# Side-chain swaps in an antibody Fv designed against a TNase-like domain

Target, a TNase-like domain-containing protein from candidate-phyla bacteria: MSPFIVSAVSEVDAFRVMYGWKMGSRSGAFIRLANYHGPRKGNPGYEKAVKMLTALVLGKRIHVGKVVKVKGKDLVAEIFVNGRNLNEYLN

Starting Fv: VH: QVQLLESGGKLVKPGGSLRLSCAASGFTFDDYAMIWIRQAPGKGLEWISYINYSGSITIYADSLMGRFTISRDNAKNSLYLQMNSLRTEDTAVYYCARSLGGGGGLITAEDLGGHWGQGTLVTVSS VL: DIVMTQSPLSLPVTPGEPASISCRSSQSLLYNNRFNLLEWYLQKPGQSPQLLIYLASNRASGVPDRFSGSGSGTDFTLKISRVEAEDAGVYYCMQARTDTDTFGGGTKVEIK

Predicted structure:
Amino acid sequence: MSPFIVSAVSEVDAFRVMYGWKMGSRSGAFIRLANYHGPRKGNPGYEKAVKMLTALVLGKRIHVGKVVKVKGKDLVAEIFVNGRNLNEYLN
Amino acid sequence: QVQLLESGGKLVKPGGSLRLSCAASGFTFDDYAMIWIRQAPGKGLEWISYINYSGSITIYADSLMGRFTISRDNAKNSLYLQMNSLRTEDTAVYYCARSLGGGGGLITAEDLGGHWGQGTLVTVSS
Amino acid sequence: DIVMTQSPLSLPVTPGEPASISCRSSQSLLYNNRFNLLEWYLQKPGQSPQLLIYLASNRASGVPDRFSGSGSGTDFTLKISRVEAEDAGVYYCMQARTDTDTFGGGTKVEIK
């Protein structure tokens, strides 16, 4: 399942991976960061948070840790970049 | 492909008013915040105003002293700048730019700096 | 507003040589003790500005690796390791730390 290459950021806590993800019979293109509370859409703070997530993950290899759930087409999980939990950079 | 086209720039006298328009195409306009930036002839860039995707939040540079109003009409894919009490120091090329998406679009590094129009010249002179 | 001061104002450079542009802010641009909210733009002659660097050190898509950004807090540097003819233009830093973005005054890079 890991590693994945991030091809786009979609929200302050969500991104698309280049070839998607599969887990058993489930699959999707988007991964969502577990346990993160980002700024509300429409505020300039949201745009800053999207820039920060983009700098951390876009075009980079990420590793999926503990999968919390599959919500629709989103894989909700702990995410690691360069051996560190992504939440350590964002919270 | 993203296109932004400013219009409405012309010669006006000090104290006058002018409304600039920016027509957007090639993207879902109401997913994106928009900004106005200006550049006086031979001078640097000056950020002047921001409006979020829905129009519910607007922000202005302090130097404008409340004389300008940013607005948008998402049904018409259009951004506006109403300029009042114009002064000679407002002479500039005015650019509209698409800021970062916050409404639902995918974001790549190319999107972070926005997309800029070609500008429209406003000249304030007696 | 945060004041952004660039130096030099003009920078003639021989092709193939390095260039360095300084940007200083009147207040720290550091956010969450981690991210410096500073961008670099290039305006080539007759063109609209284009993003080169975001968050002080991250290259935008399509920007050659000869461009690098560094610095933290109030002091930032843009370096071009080997200047090419197409690098001519005016370089601007911009702070995004507050909701009222501000640009530096610009540095004109001329290729000689």

The site centred on a target helix running from Tyr46 to Leu56, flanked by the Lys41–Pro44 loop, a strand carrying Ala8–Glu11 and a helical patch around Tyr89. Antibody residues are labelled VH or VL and numbered sequentially along each chain; unlabelled residues belong to the target. All structures and binding outcomes here were computed, not measured. Each mutant was built on and compared with the best design so far, called the baseline.

## The Met52 face and the Asn43 loop

The first mutant had phenylalanine in place of VL Leu55, which lay against Met52. Its predicted strength of binding shrank. The ring reached Lys51 and Ala55 as well as Met52, but more contact did not mean a better fit, perhaps because a rigid aromatic group sat awkwardly against the helix.

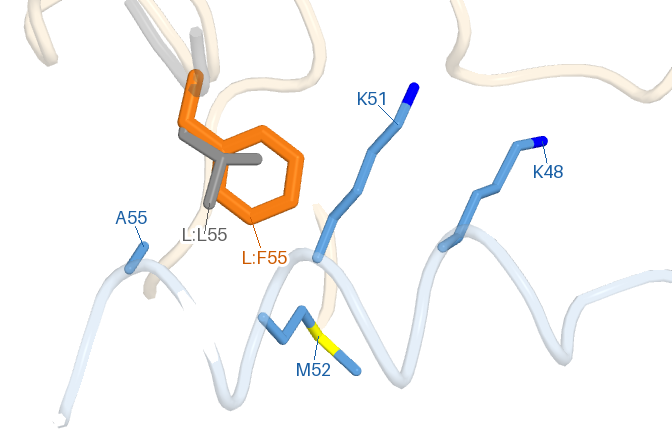
Phenylalanine in place of VL Leu55 near Lys48, Lys51, Met52 and Ala55, with the old side chain gray, the new one orange and target residues blue. The close-ups each come from a single predicted structure, whose polar contacts are dashed; the text counts only contacts that most of the models share.

Threonine was put in place of VL Phe35, which covered Met52 and Leu56. The model indicated a weaker interface and gave no reliable pose. A short, polar side chain probably could not cover this hydrophobic patch.

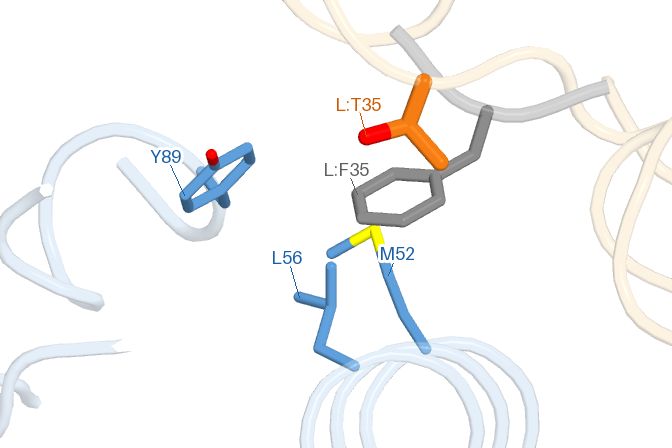
Threonine in place of VL Phe35, with Met52, Leu56 and Tyr89.

One mutant combined leucine in place of VH Ile57, which touched Asn43, with arginine in place of VL Leu55, beside Met52. Its predicted hold on the target was far weaker, and its position was uncertain. Arginine near Lys51 may have been repelled, but the two swaps could not be separated.

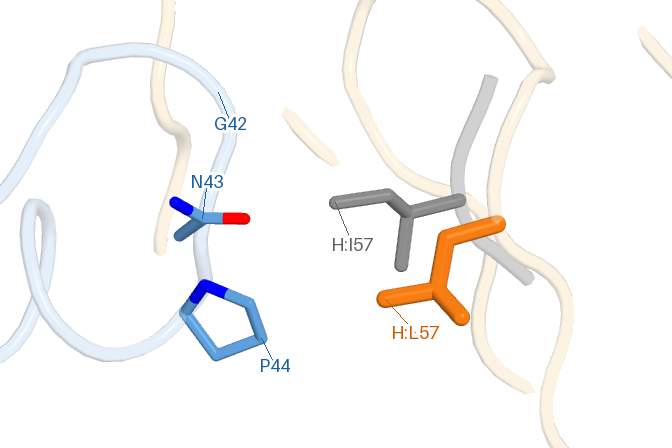
Leucine in place of VH Ile57, overlaid on the baseline pose beside Gly42, Asn43 and Pro44.

## The Val9 strand and the charged end of the helix

Arginine was tested in place of VH Ile107, which paired its backbone with that of Val9 and rested against Val9 and Val50. The predicted outcome was a large loss of affinity, with no dependable pose. A long, charged side chain between two valines would likely be costly to bury and could upset the backbone pairing.

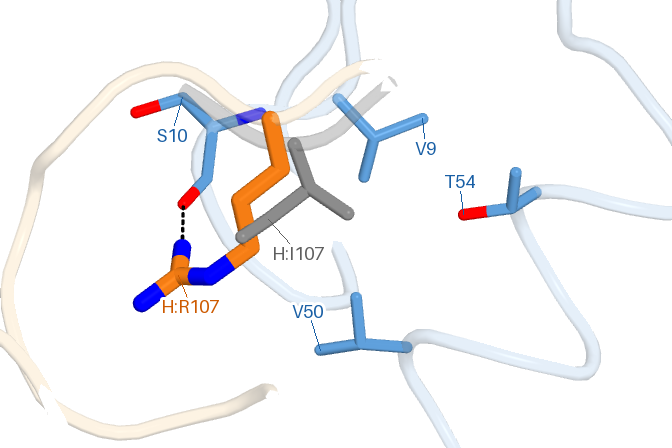
Arginine in place of VH Ile107, with Val9, Ser10, Val50 and Thr54.

Phenylalanine was introduced in place of VL Asp99, which touched Pro44 and formed a salt bridge with Lys48. Modelled binding moved sharply downward, and the Fv could not be placed with confidence. The swap presumably cost Lys48 its charge partner while adding bulk beside Pro44.

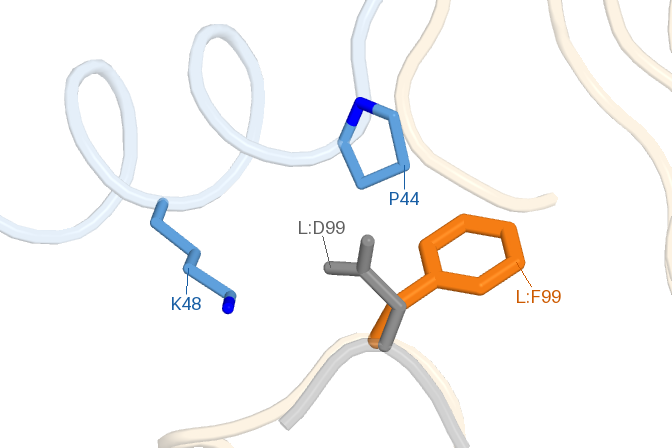
Phenylalanine in place of VL Asp99, overlaid on the baseline pose beside Pro44 and Lys48.

Glutamate was put in place of VL Ala96, which only grazed Lys48. The predicted strength of binding grew, and this mutant became the baseline. VL Glu96 lay against both Lys48 and Lys51, forming a salt bridge with Lys51 and a hydrogen bond from its own backbone to Lys48. Nearby, the backbone of VL Thr98 replaced that of VL Arg97 as a partner for Lys48, and VH Ser99 lost its bond to Glu47. A polar residue plausibly helped seat the loop against the lysines, although the charge itself need not have been responsible.

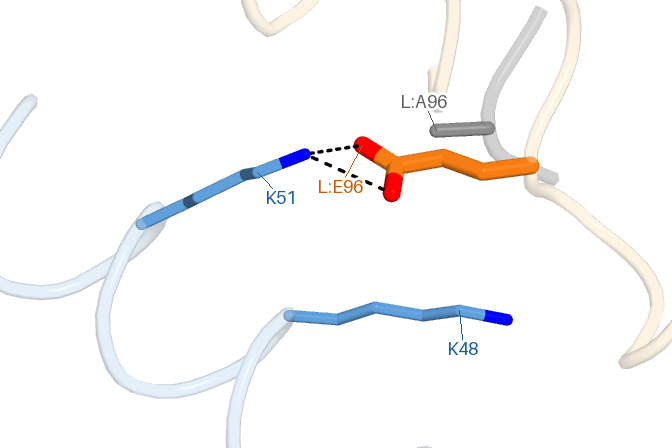
Glutamate in place of VL Ala96, with Lys48 and Lys51.

Tyrosine was tried in place of VH Asp30, which had no consistent contact with the target. The model left the interface essentially intact, and the baseline was kept. The tyrosine found no steady partner either, suggesting that this position lay outside the site.

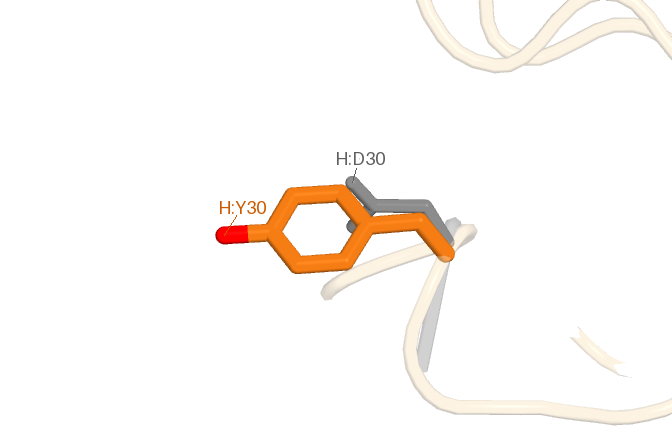
Tyrosine in place of VH Asp30, with no target residue close enough to be drawn.

Another mutant carried arginine in place of VH Ala33, which sat against Glu47. Its predicted hold was far weaker, and no trustworthy pose emerged. Although arginine can pair with glutamate, it probably had too little room here, and it would have brought positive charge close to Lys51.

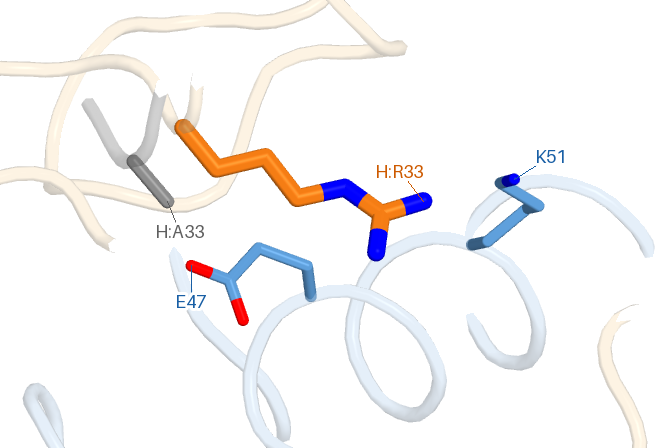
Arginine in place of VH Ala33, with Glu47 and Lys51.

## The hydrophobic stretch from Val50 to Leu58

Tryptophan was tested in place of VL Phe35, which by then touched Met52, Leu56 and Tyr89. The predicted outcome was a gain of affinity, and the swap was carried into the baseline. The indole still covered Met52 and Leu56 and added a hydrogen bond to the backbone of Tyr89. It likely suited the patch by combining a broad nonpolar face with an NH donor, which phenylalanine lacks.

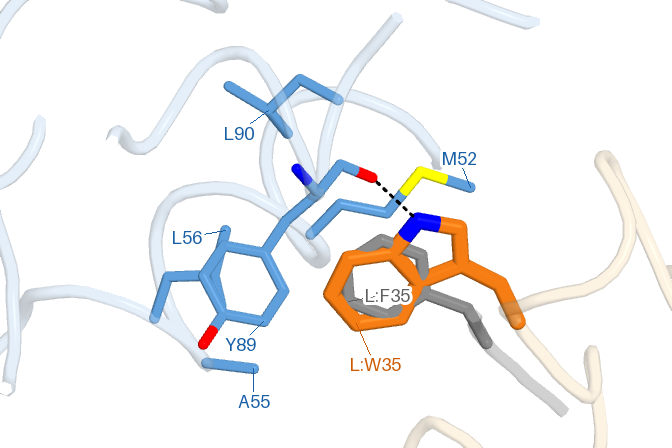
Tryptophan in place of VL Phe35, with Met52, Ala55, Leu56, Tyr89 and Leu90.

Isoleucine was introduced in place of VL Leu55, now in contact with Lys51 and Met52. Modelled binding moved neither up nor down, so leucine stayed. Isoleucine touched the same residues, suggesting that an aliphatic side chain of this size served regardless of its branching.

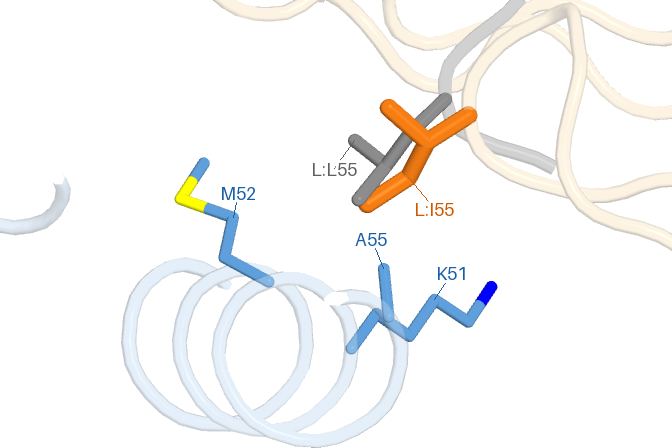
Isoleucine in place of VL Leu55, with Lys51, Met52 and Ala55.

Two swaps were made together in CDR-H3: phenylalanine in place of VH Leu100, then touching Lys51, and methionine in place of VH Leu112, which lay on Thr54 and Leu58. The predicted strength of binding grew, and both entered the baseline. The phenylalanine spanned Val50, Lys51 and Thr54, whereas the methionine only brushed Thr54 and Leu58. The backbone of VH Gly103 also gained hydrogen bonds to the Ser10 backbone, Glu11 and Tyr46. Broader coverage of the helix and a better-seated loop may explain the gain, but neither swap was tested alone.

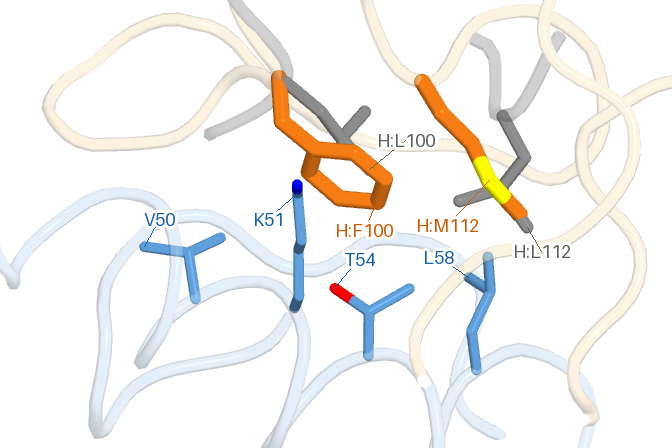
Phenylalanine in place of VH Leu100 and methionine in place of VH Leu112, with Val50, Lys51, Thr54 and Leu58.

In CDR-L2, phenylalanine was put in place of both VL Leu55, against Lys51 and Met52, and VL Asn58, against Ala55. The model indicated a much weaker interface. Both rings reached Ala55, while across the site VH Asn52 lost its contact with Gly42 and VH Gly103 its bond to Ser10. The added bulk may have tilted the Fv. This agreed with the earlier phenylalanine at VL position 55, though the share of each swap was unknown.

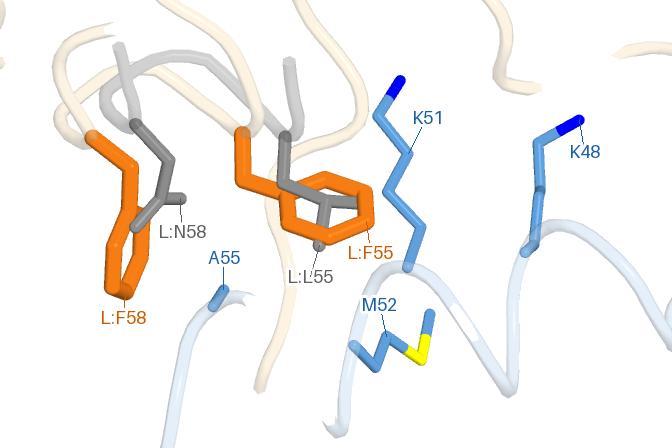
Phenylalanine in place of VL Leu55 and VL Asn58, with Lys48, Lys51, Met52 and Ala55.

## The lysine pair and the Tyr89 patch

Threonine was tried in place of VL Glu96, which contacted both lysines and was salt-bridged to Lys51. The predicted hold on the target was about unchanged, and glutamate was retained. Threonine kept only the backbone hydrogen bond to Lys48. The salt bridge therefore seemed dispensable, and the backbone bond, absent with alanine, was the likelier source of the earlier gain.

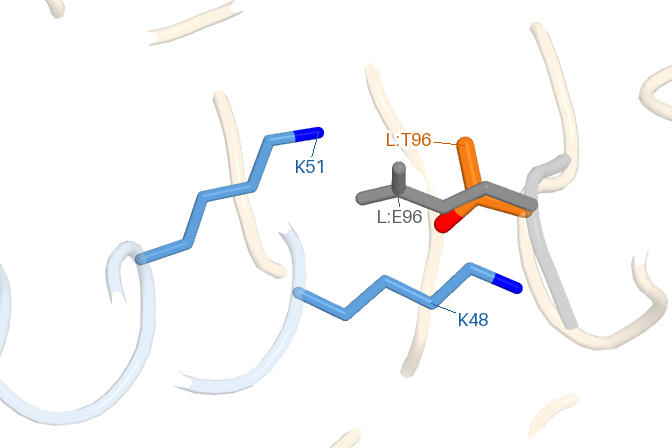
Threonine in place of VL Glu96, with Lys48 and Lys51.

Leucine was tested in place of VL Trp35, which covered Met52, Leu56 and Tyr89 and bonded to the Tyr89 backbone. The predicted outcome was a large loss of affinity. Leucine touched the same residues but could not make the hydrogen bond. VL Asn32 bonded to that backbone instead, while VH Gly103 lost its bonds to Ser10, Glu11 and Tyr46. Together with the threonine mutant, this suggested a need for a large aromatic group, beyond hydrophobicity alone.

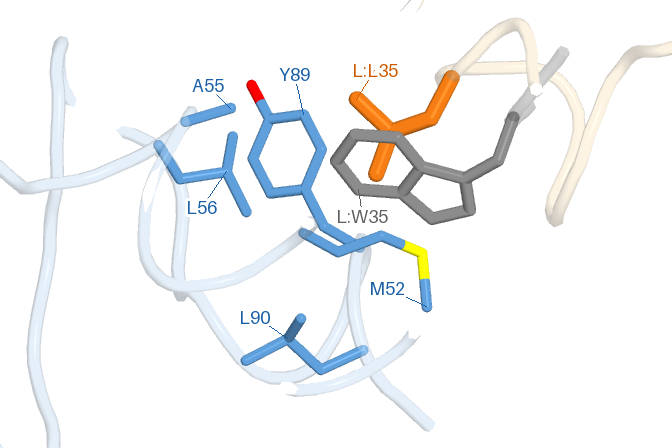
Leucine in place of VL Trp35, with Met52, Ala55, Leu56, Tyr89 and Leu90.

Phenylalanine was introduced in place of VL Tyr31, a neighbour of Met52. Modelled binding stayed level, and the baseline stood. The ring still met Met52, so the hydroxyl apparently contributed little.

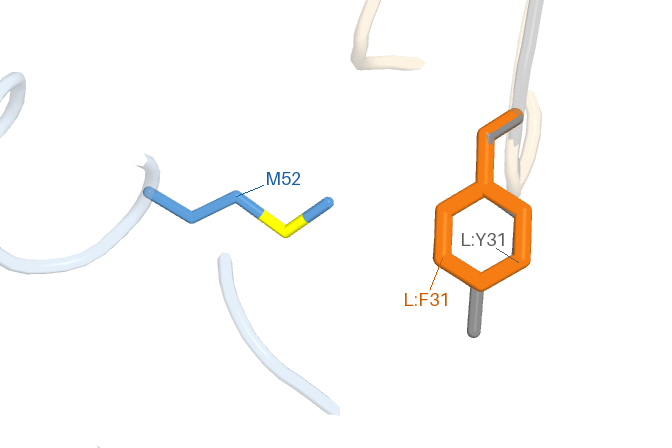
Phenylalanine in place of VL Tyr31, with Met52.

## The rim of the site and the strand surface

Tyrosine was put in place of VH Met112, which made only glancing contact with Thr54 and Leu58. The predicted strength of binding persisted, and methionine was kept. The ring settled against Leu58 and VH Thr108 reached Ala8, but VH Ile107 lost contact with Val50, so the changes may have offset one another.

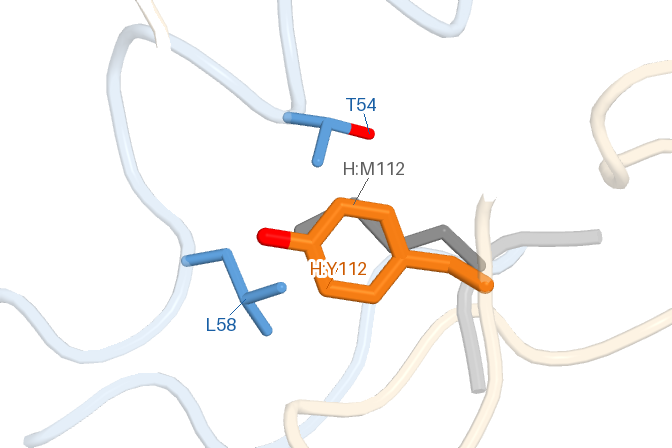
Tyrosine in place of VH Met112, with Thr54 and Leu58.

Tyrosine was also tried in place of VL Arg34, which leaned on Tyr89. The model left the interface about as strong as before, and the swap was not adopted. The new ring likewise rested on Tyr89, suggesting that this contact did not depend on positive charge.

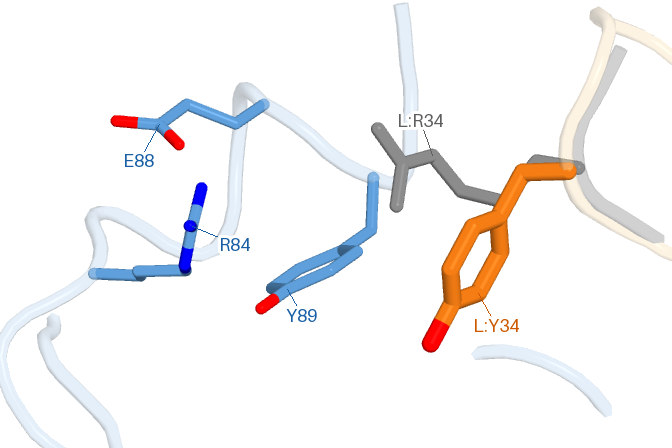
Tyrosine in place of VL Arg34, with Arg84, Glu88 and Tyr89.

Histidine in place of VH Leu106, which lay across Ala8, Ser10 and Phe30, was combined with leucine in place of VL Asn58, beside Ala55. The predicted hold was far weaker. The leucine still touched Ala55, but the histidine only skimmed Ala8 and Val9, and VH Gly103 and VH Ile107 lost contact with Glu11 and Val50, respectively. A more polar residue may have loosened CDR-H3 from the strand, although either swap could have contributed.

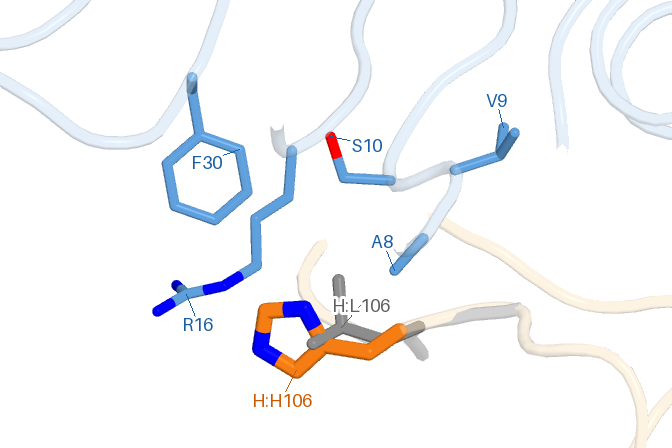
Histidine in place of VH Leu106, with Ala8, Val9, Ser10, Arg16 and Phe30.

## The interface as a whole

The best design carried VL Glu96, VL Trp35, VH Phe100 and VH Met112. It was predicted to bind far better than the starting Fv, with a confidently modelled interface.

Final Fv: VH: QVQLLESGGKLVKPGGSLRLSCAASGFTFDDYAMIWIRQAPGKGLEWISYINYSGSITIYADSLMGRFTISRDNAKNSLYLQMNSLRTEDTAVYYCARSFGGGGGLITAEDMGGHWGQGTLVTVSS VL: DIVMTQSPLSLPVTPGEPASISCRSSQSLLYNNRWNLLEWYLQKPGQSPQLLIYLASNRASGVPDRFSGSGSGTDFTLKISRVEAEDAGVYYCMQERTDTDTFGGGTKVEIK

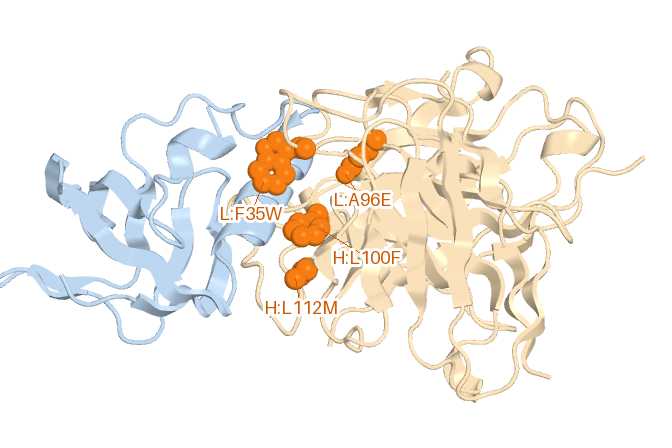
The whole final complex, with the target pale blue, the Fv pale orange and side chains that differ from the start shown as orange spheres.

The predictions favored a large aromatic residue at VL position 35, ideally tryptophan, covering Met52 and Leu56 and bonding to the Tyr89 backbone. Beside it, they favored leucine or isoleucine at VL position 55. Lys48 and Lys51 were best met by a polar surface, with aspartate at VL position 99, a backbone bond from glutamate or threonine at VL position 96, and the untested salt bridge from VL Glu39.

On the heavy chain, the favored design had nonpolar VH Phe100, VH Leu106 and VH Ile107 against the helix and strand, with backbone pairing to Val9 and Ser10. VH positions 30 and 112 and VL positions 31 and 34 tolerated the swaps tried. The predictions argued against arginine at VH positions 33 and 107, phenylalanine at VL positions 55 and 99, and smaller, nonaromatic side chains at VL position 35.